# Designing a minibinder against a VRR-NUC domain-containing protein

The target is a VRR-NUC domain-containing protein from Eubacteriales.

Target sequence: MSYYTQNRRRSEATEQETLIQWCGWQQGKYPELKLIYHIPNGGSRNTMEAANLKRQGVKAGVPDLCLPVARNGFHGLYIEMKYGKNKTTENQKEWLEALKEQGYFTAVCYGAEEAERIIARYLQFPGYPAIENRETQKEG

Starting binder sequence: AIELARRAVRAEGATTVEEVMDITMRVIRAAHGFAGPPGRLDRETRREINDAIQELWREVKAELEAR

Structure prediction before any mutation:
Amino acid sequence: MSYYTQNRRRSEATEQETLIQWCGWQQGKYPELKLIYHIPNGGSRNTMEAANLKRQGVKAGVPDLCLPVARNGFHGLYIEMKYGKNKTTENQKEWLEALKEQGYFTAVCYGAEEAERIIARYLQFPGYPAIENRETQKEG
Amino acid sequence: AIELARRAVRAEGATTVEEVMDITMRVIRAAHGFAGPPGRLDRETRREINDAIQELWREVKAELEAR
């Protein structure tokens, strides 16, 4: 275990990997974590692959992770991972503001531990209220 | 209602992001009359809560680092 962490300097990428591992470990406590996913937002290793991904809808500036689980009046959680003194770019800020406007909870998280705490607290908020009118609705 | 949430965060001695989230969500929802079911939260209150949590957490982190 330690040789992976000892041989890699911490970065946004390592923190995201650590966070994703944590999400896997915590699915027993928080089953909804099976729904978290990484949103590709660039960083391809070659020019042809990058061009293909862009044609397929990859967009720069989109937050790194989405947890599409509604809690406490929010439609879901978007997370932008940061490390150290890195700042959100203007494109990232525009995406975060647009997502807030659409009713999502957005968070800029510095390191895996901060993101883990935000996710855990978010999932402990109450879900949407029961849809009682929907449940009494018959075939119609 | 960020000022009400700021006072509560400080009065309760929050030092973690989850404490800031809990306090801010509770106080701002109550200030706008949304203490009931979460699905009644309007767009402006959602945005205010999100912005307040980020601002107050930055303030708490900065205060902890200054110690």
């Amino acid at each position: 275990m330690s040789y992976y962490t000892q041989n890699r300097r911490r970065s946004e990428a390592t923190e995201q990997e650590t966070l994703i591992q944590w999400c896997g470990w915590q699915q027993g406590k928080y089953p909804e974590l099976k729904l978290i996913y990484h949103i590709p937002n660039g960083g391809s290793r070659n020019t042809m692959e990058a061009a293909n991904l862009k044609r397929q809808g990859v967009k720069a500036g989109v937050p790194d992770l989405c947890l599409p689980v509604a809690r406490n009046g929010f439609h879901g959680l978007y997370i932008e991972m940061k490390y150290g003194k890195n700042k959100t770019t203007e494109n990232q800020k525009e995406w975060l503001e647009a997502l807030k406007e659409q009713g999502y909870f957005t968070a800029v998280c510095y390191g895996a531990e901060e993101a883990e705490r935000i996710i855990a607290r978010y999932l402990q908020f109450p879900g949407y209220p029961a849809i009682e009118n929907r449940e009494t609705q018959k075939e119609g | 209602a960020i000022e009400l949430a700021r006072r509560a965060v400080r009065a309760e001695g929050a030092t973690t992001v989850e404490e800031v989230m809990d306090i801010t969500m509770r106080v701002i929802r109550a200030a706008h009359g949304f203490a009931g079911p979460p699905g009644r939260l309007d767009r402006e209150t959602r945005r205010e809560i999100n912005d307040a949590i980020q601002e107050l957490w930055r303030e708490v982190k900065a205060e902890l680092e200054a110690r």

All structures and binding effects described here come from computed models of the complex, and none has been measured.

## Step 1: N50Q

N50Q is predicted to be neutral for binding. N50, in the binder's third helix, lies against target K100, F105 and T106 and hydrogen-bonds to both the backbone and side chain of T106. The longer glutamine keeps the backbone bond and trades the side-chain bond for one to the backbone of target Y104. It also reaches target F74, while binder Q54 gains a hydrogen bond to target K100.

Either amide can apparently satisfy the polar groups along this target strand. The starting design remains the current lead.

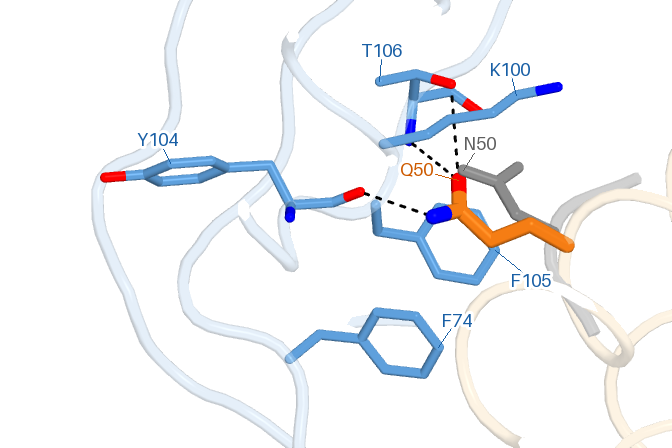
Close-up of N50Q, with the old side chain in gray, the new one in orange, and target F74, K100, Y104, F105 and T106 in blue. Each close-up shows one of several predicted models, with close polar atoms joined by dashes; a bond that most other predictions lack is treated as absent in the text.

## Step 2: R43Y

It seems from the model that the R43Y variant binds the target less strongly than the current lead. Binder R43, in helix 3, forms a salt bridge with target E101. Tyrosine rests against that glutamate but brings no charge to pair with it. Either the lost charge or the stiff, bulky ring could be responsible, and this comparison alone cannot separate them. R43 is retained.

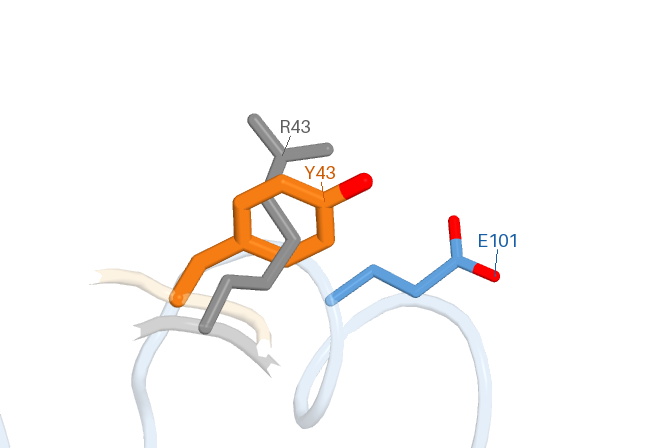
Close-up of R43Y with target E101.

## Step 3: I49F

If I49F is made, the binder is expected to bind the target about equally well. I49, in helix 3, touches target F74, and phenylalanine extends that contact to target F105 and F125. Binder L41 and R46 also pick up contacts with target N72 and G73, respectively.

Helix 2 of the binder, however, gives ground: M21 loses target Y122, M25 loses target F74, and R29 loses its hydrogen bond to the backbone of target N72. The larger ring probably redistributes the packing without improving it, and the change is not kept.

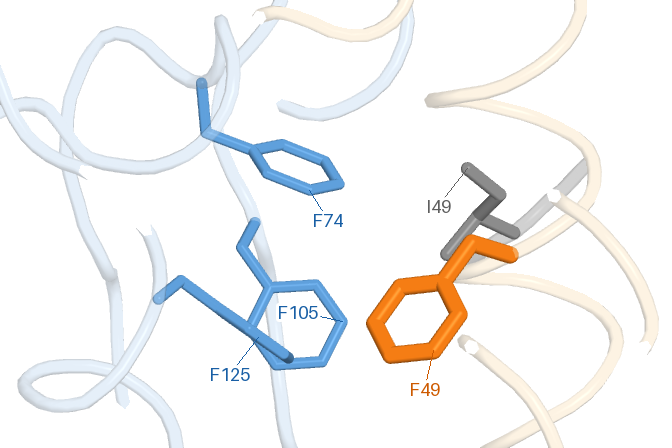
Close-up of I49F with target F74, F105 and F125.

## Step 4: P38R

P38R is neutral for predicted binding. P38 sits in the loop between binder helices 2 and 3, where it leans on target N72, P126 and G127. Arginine finds no stable partner on the target. Since losing the proline's contacts costs so little, they appear to be peripheral. The current lead keeps P38.

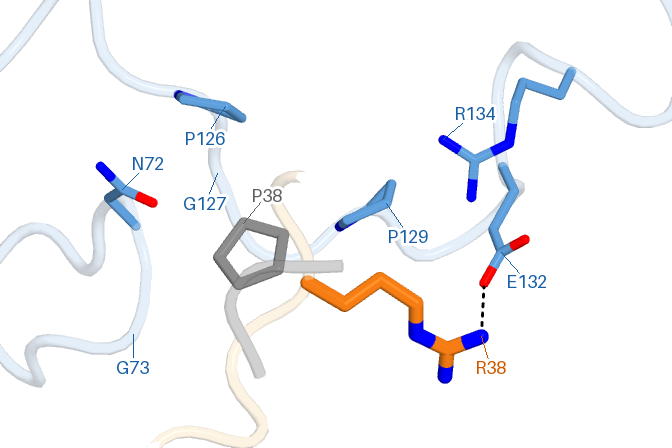
Close-up of P38R with target N72, G73, P126, G127, P129, E132 and R134.

## Step 5: P37H

The P37H variant is predicted to bind the target more strongly than the current lead. P37, in the same binder loop, only grazes target P129, and histidine makes no lasting contact with the target. Elsewhere, binder L41 gains a contact with target F74, and binder R29 loses its hydrogen bond to the side chain of target N72.

The histidine's own contacts do not explain the gain. One possibility is that removing a rigid proline lets the loop settle and brings L41 against the aromatic ring. P37H is carried forward into the current lead.

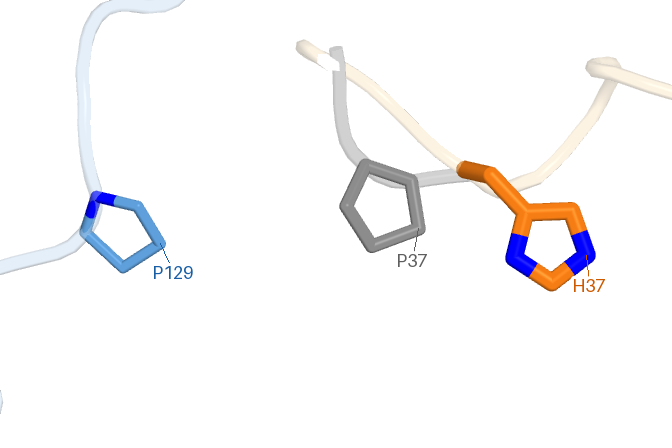
Close-up of P37H with target P129.

## Step 6: R43Y

If R43Y is made in the P37H background, the binder is expected to bind the target worse. Here binder R43 both lies against target E101 and forms a salt bridge with it. Tyrosine keeps the packing and substitutes a hydrogen bond for the ion pair, while binder R29 gains packing and a hydrogen bond with target N72.

These new contacts evidently do not compensate. The same result in two backgrounds suggests that tyrosine suits this site poorly, and R43 stays.

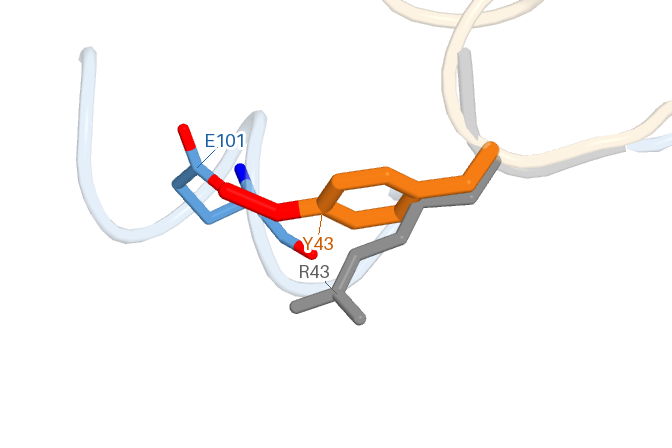
Close-up of R43Y with target E101.

## Step 7: R46V

R46V is computed to be unfavorable for binding. R46, in binder helix 3, lies along target F74 and G103 and hydrogen-bonds to the backbone of target G73. Valine still touches F74 and G103 but cannot form the hydrogen bond. Binder M21 also loses contact with target Y122, and the salt bridge from binder R43 to target E101 disappears.

Valine is short and branches close to the backbone, which makes it a poor helix former. It may fill this space less well or disturb how the helix sits. The change is set aside.

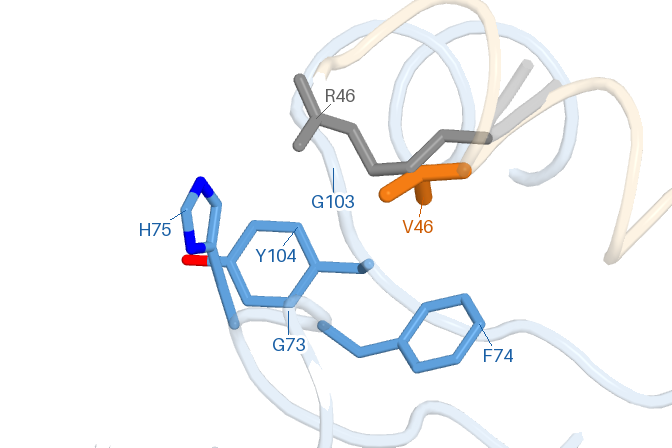
Close-up of R46V with target G73, F74, H75, G103 and Y104.

## Step 8: Q54M

It seems from the prediction that the Q54M variant binds the target more strongly than the current lead. Q54, in binder helix 3, hardly reaches target K100. Methionine instead settles against A107, on a strand of the target.

Alanine's small methyl group leaves room for a partner, and a flexible, nonpolar side chain can cover it without burying an amide. The gain plausibly comes from turning an underused polar position into a hydrophobic contact. The current lead now carries P37H/Q54M.

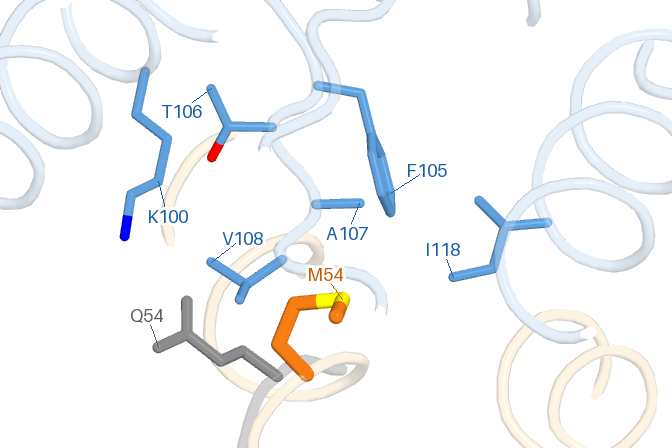
Close-up of Q54M with target K100, F105, T106, A107, V108 and I118.

## Step 9: R29P

If R29P is made, the binder is predicted to bind the target about equally well. In the current lead, R29 of helix 2 hydrogen-bonds to the backbone and side chain of target N72. Proline offers no such bonds and makes no persistent target contact. Binder P38 moves against target N72, while binder M25 loses target F74 and binder L41 loses target G73 and F74.

The contacts do not explain why these losses are tolerated, especially as proline usually disrupts helices. The result also casts doubt on the L41 contact as the source of the gain in step 5. R29 is retained.

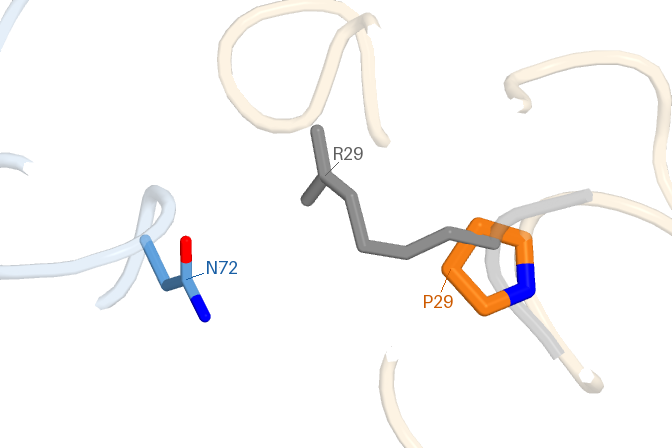
Close-up of R29P with target N72.

## Step 10: R29K

R29K is modelled as neutral for binding. Lysine preserves the positive charge and the hydrogen bond to the side chain of target N72, but drops the bond to its backbone. Together with the proline result, this suggests that hydrogen bonds from binder position 29 contribute little. The current lead is unchanged.

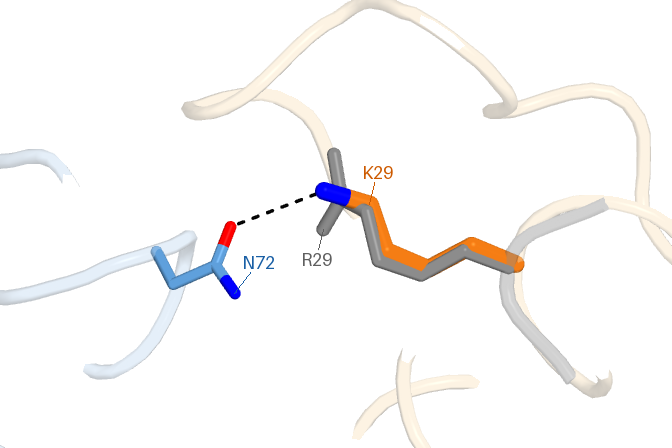
Close-up of R29K with target N72.

## Step 11: R43S

The R43S variant seems, in the model, to bind the target about as strongly as the current lead. Serine is short and uncharged, so the salt bridge to target E101 goes and no regular contact replaces it.

This clarifies steps 2 and 6. If the salt bridge can be removed without a clear penalty, tyrosine's problem is more likely its bulk or shape than its lack of charge. Binder R47 also pairs with target E101 and may cushion the loss. Serine is not adopted.

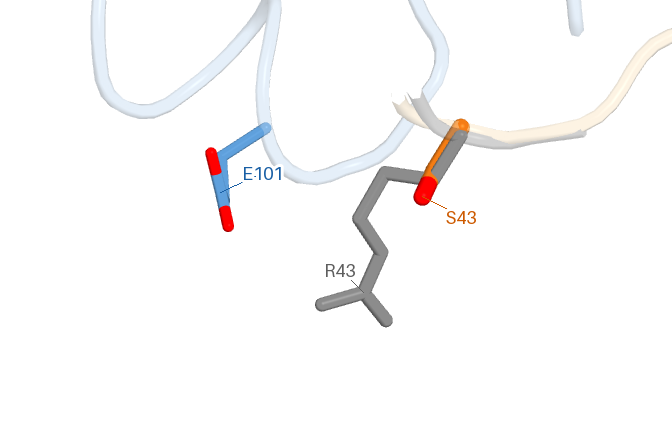
Close-up of R43S with target E101.

## Step 12: K61N

If K61N is made, the binder is expected to bind the target about as well as before. K61, in binder helix 3, forms a salt bridge with target E114, whereas asparagine has no consistent target contact. Binder R58, about one helical turn away, takes over the pairing with E114.

The handover may explain the even result, since a neighboring long, basic side chain can serve the same glutamate. The current lead keeps K61.

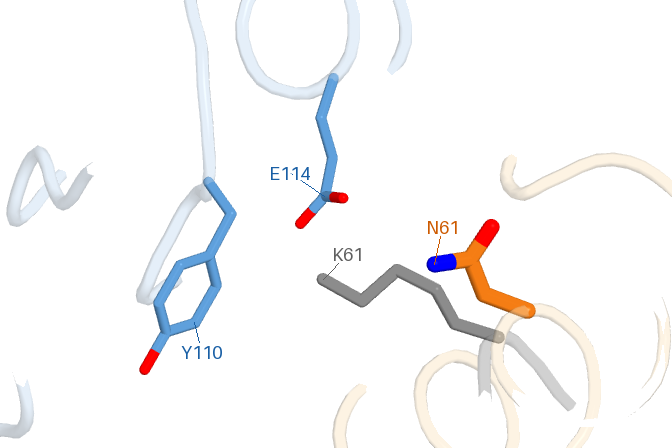
Close-up of K61N with target Y110 and E114.

## Step 13: N50F

N50F is predicted to be strongly unfavorable for binding. Binder N50 fits against target K100 and F105 while hydrogen-bonding to the backbone and side chain of target T106. With phenylalanine, the complex cannot be modelled reliably, so no new contacts can be described.

The ring is probably too large for the site, and it has no polar group with which to satisfy the target strand. Nearby aromatic residues do not necessarily make a position suitable for another one. N50 stays.

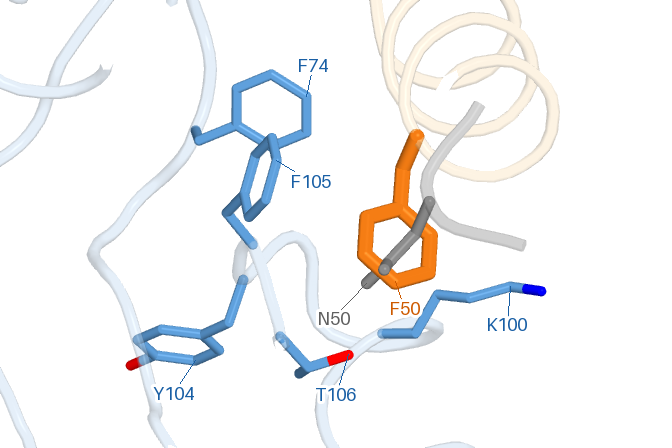
Close-up of N50F with target F74, K100, Y104, F105 and T106.

## Step 14: N50D

It seems from the calculation that the N50D variant binds the target far less strongly than the current lead. Aspartate has nearly the shape of asparagine, and the model still shows it beside target K100 and F105, hydrogen-bonded to the backbone and side chain of target T106. The contacts alone therefore do not explain the drop.

Chemistry offers a likely reason. An amide both donates and accepts hydrogen bonds, whereas a carboxylate only accepts them and is costly to remove from water. The neighboring binder D51 is also negative. A need for an uncharged amide would fit glutamine being tolerated while phenylalanine and aspartate are not. The change is discarded.

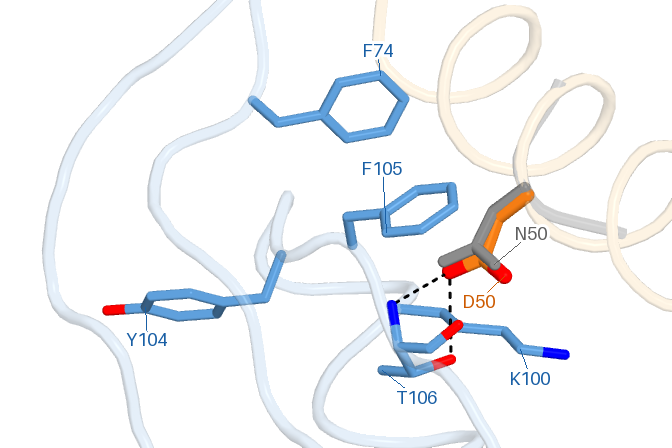
Close-up of N50D with target F74, K100, Y104, F105 and T106.

## Step 15: W57H

If W57H is made, the binder is predicted to bind the target about equally well. W57, in binder helix 3, rests against target E114 and hydrogen-bonds to it. Histidine does both as well, and binder R29 gains a packing contact with target N72.

Both rings carry an NH group that can donate to a carboxylate, so the extra surface of tryptophan appears unnecessary. With no clear gain, W57 remains.

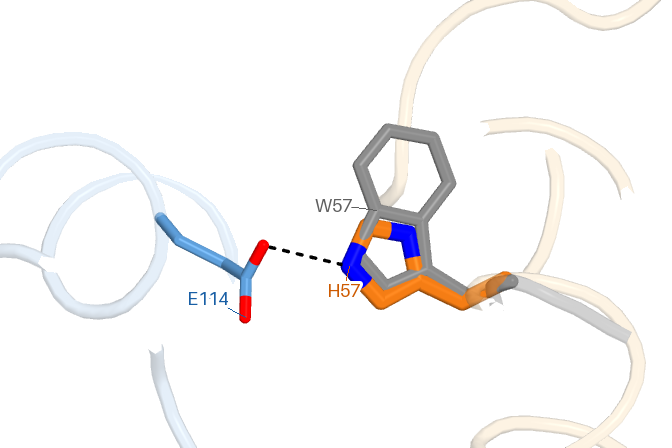
Close-up of W57H with target E114.

## Step 16: R43K

R43K is expected to be neutral for binding. Lysine maintains the salt bridge with target E101 and also lies against it. Binder position 43 thus accepts flexible basic residues and small serine alike, which supports the inference that the tyrosine ring is the difficulty. The current lead keeps R43.

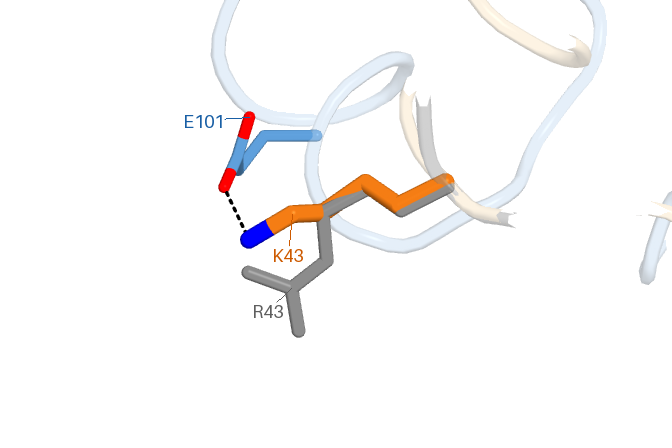
Close-up of R43K with target E101.

## Step 17: R46L

The R46L variant is modelled to bind the target about as strongly as the current lead. Leucine touches target G73 and F74, giving up arginine's hydrogen bond to the G73 backbone and its contact with target G103. Binder L41 loses target F74, and binder R43 loses its salt bridge with target E101.

Valine loses the same hydrogen bond and salt bridge in step 7, so those losses are unlikely to explain its penalty. Leucine's longer reach and better fit in a helix are more plausible distinctions, although the two are tested in different backgrounds. The change is not carried forward.

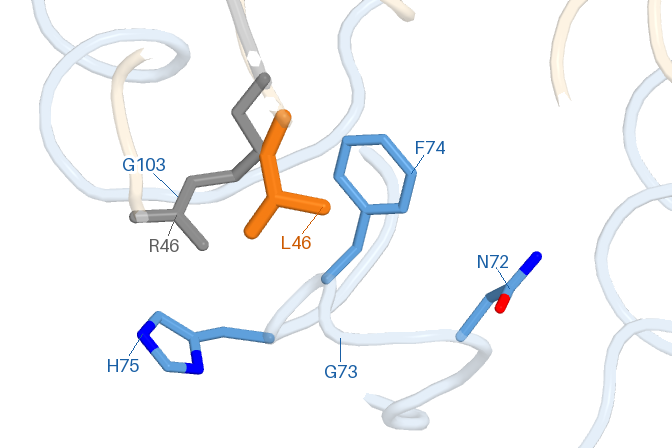
Close-up of R46L with target N72, G73, F74, H75 and G103.

## The final design

The best design overall is P37H/Q54M, which has a confidently modelled interface and is predicted to bind far better than the starting design.

Final binder sequence: AIELARRAVRAEGATTVEEVMDITMRVIRAAHGFAGHPGRLDRETRREINDAIMELWREVKAELEAR

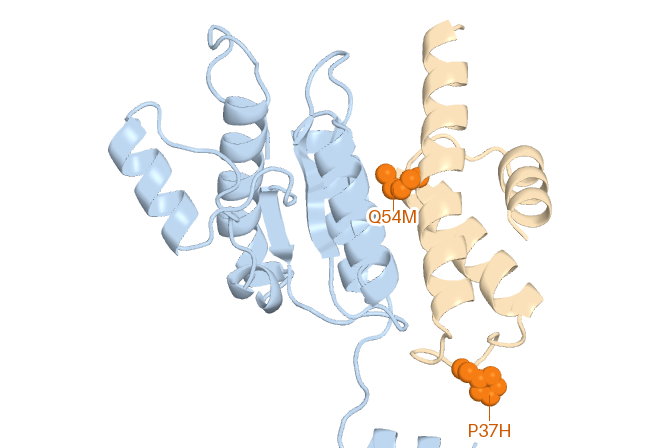
The final complex, with the target in pale blue, the binder in pale orange, and the side chains changed by P37H/Q54M as orange spheres.

## What this target wants from a binder

The predictions favor nonpolar side chains over the target's hydrophobic surface. Binder V17, M21 and M25 together cover target I118, Y122, F125 and F74, while L41 and I49 meet target F74 and I53 meets target F105. Of these, only position 49 is varied, and enlarging it brings no gain. Methionine at binder position 54 usefully extends the coverage to target A107.

The most demanding position tested is binder 50, where the models favor an uncharged amide, asparagine or glutamine, that can hydrogen-bond to the target strand at T106. Position 46 appears to need a side chain with some reach toward target G73 and F74, such as arginine or leucine. Position 57 accepts tryptophan or histidine beside target E114. At loop position 37, histidine is preferred to proline, probably for an indirect reason.

Salt bridges join binder D22, R47 and D51 to target R121, E101 and K100, respectively, but their importance is untested. The contacts of binder R29, P38, R43 and K61 each appear dispensable. The predictions argue most strongly against phenylalanine or aspartate at binder position 50, and also against tyrosine at 43 and valine at 46.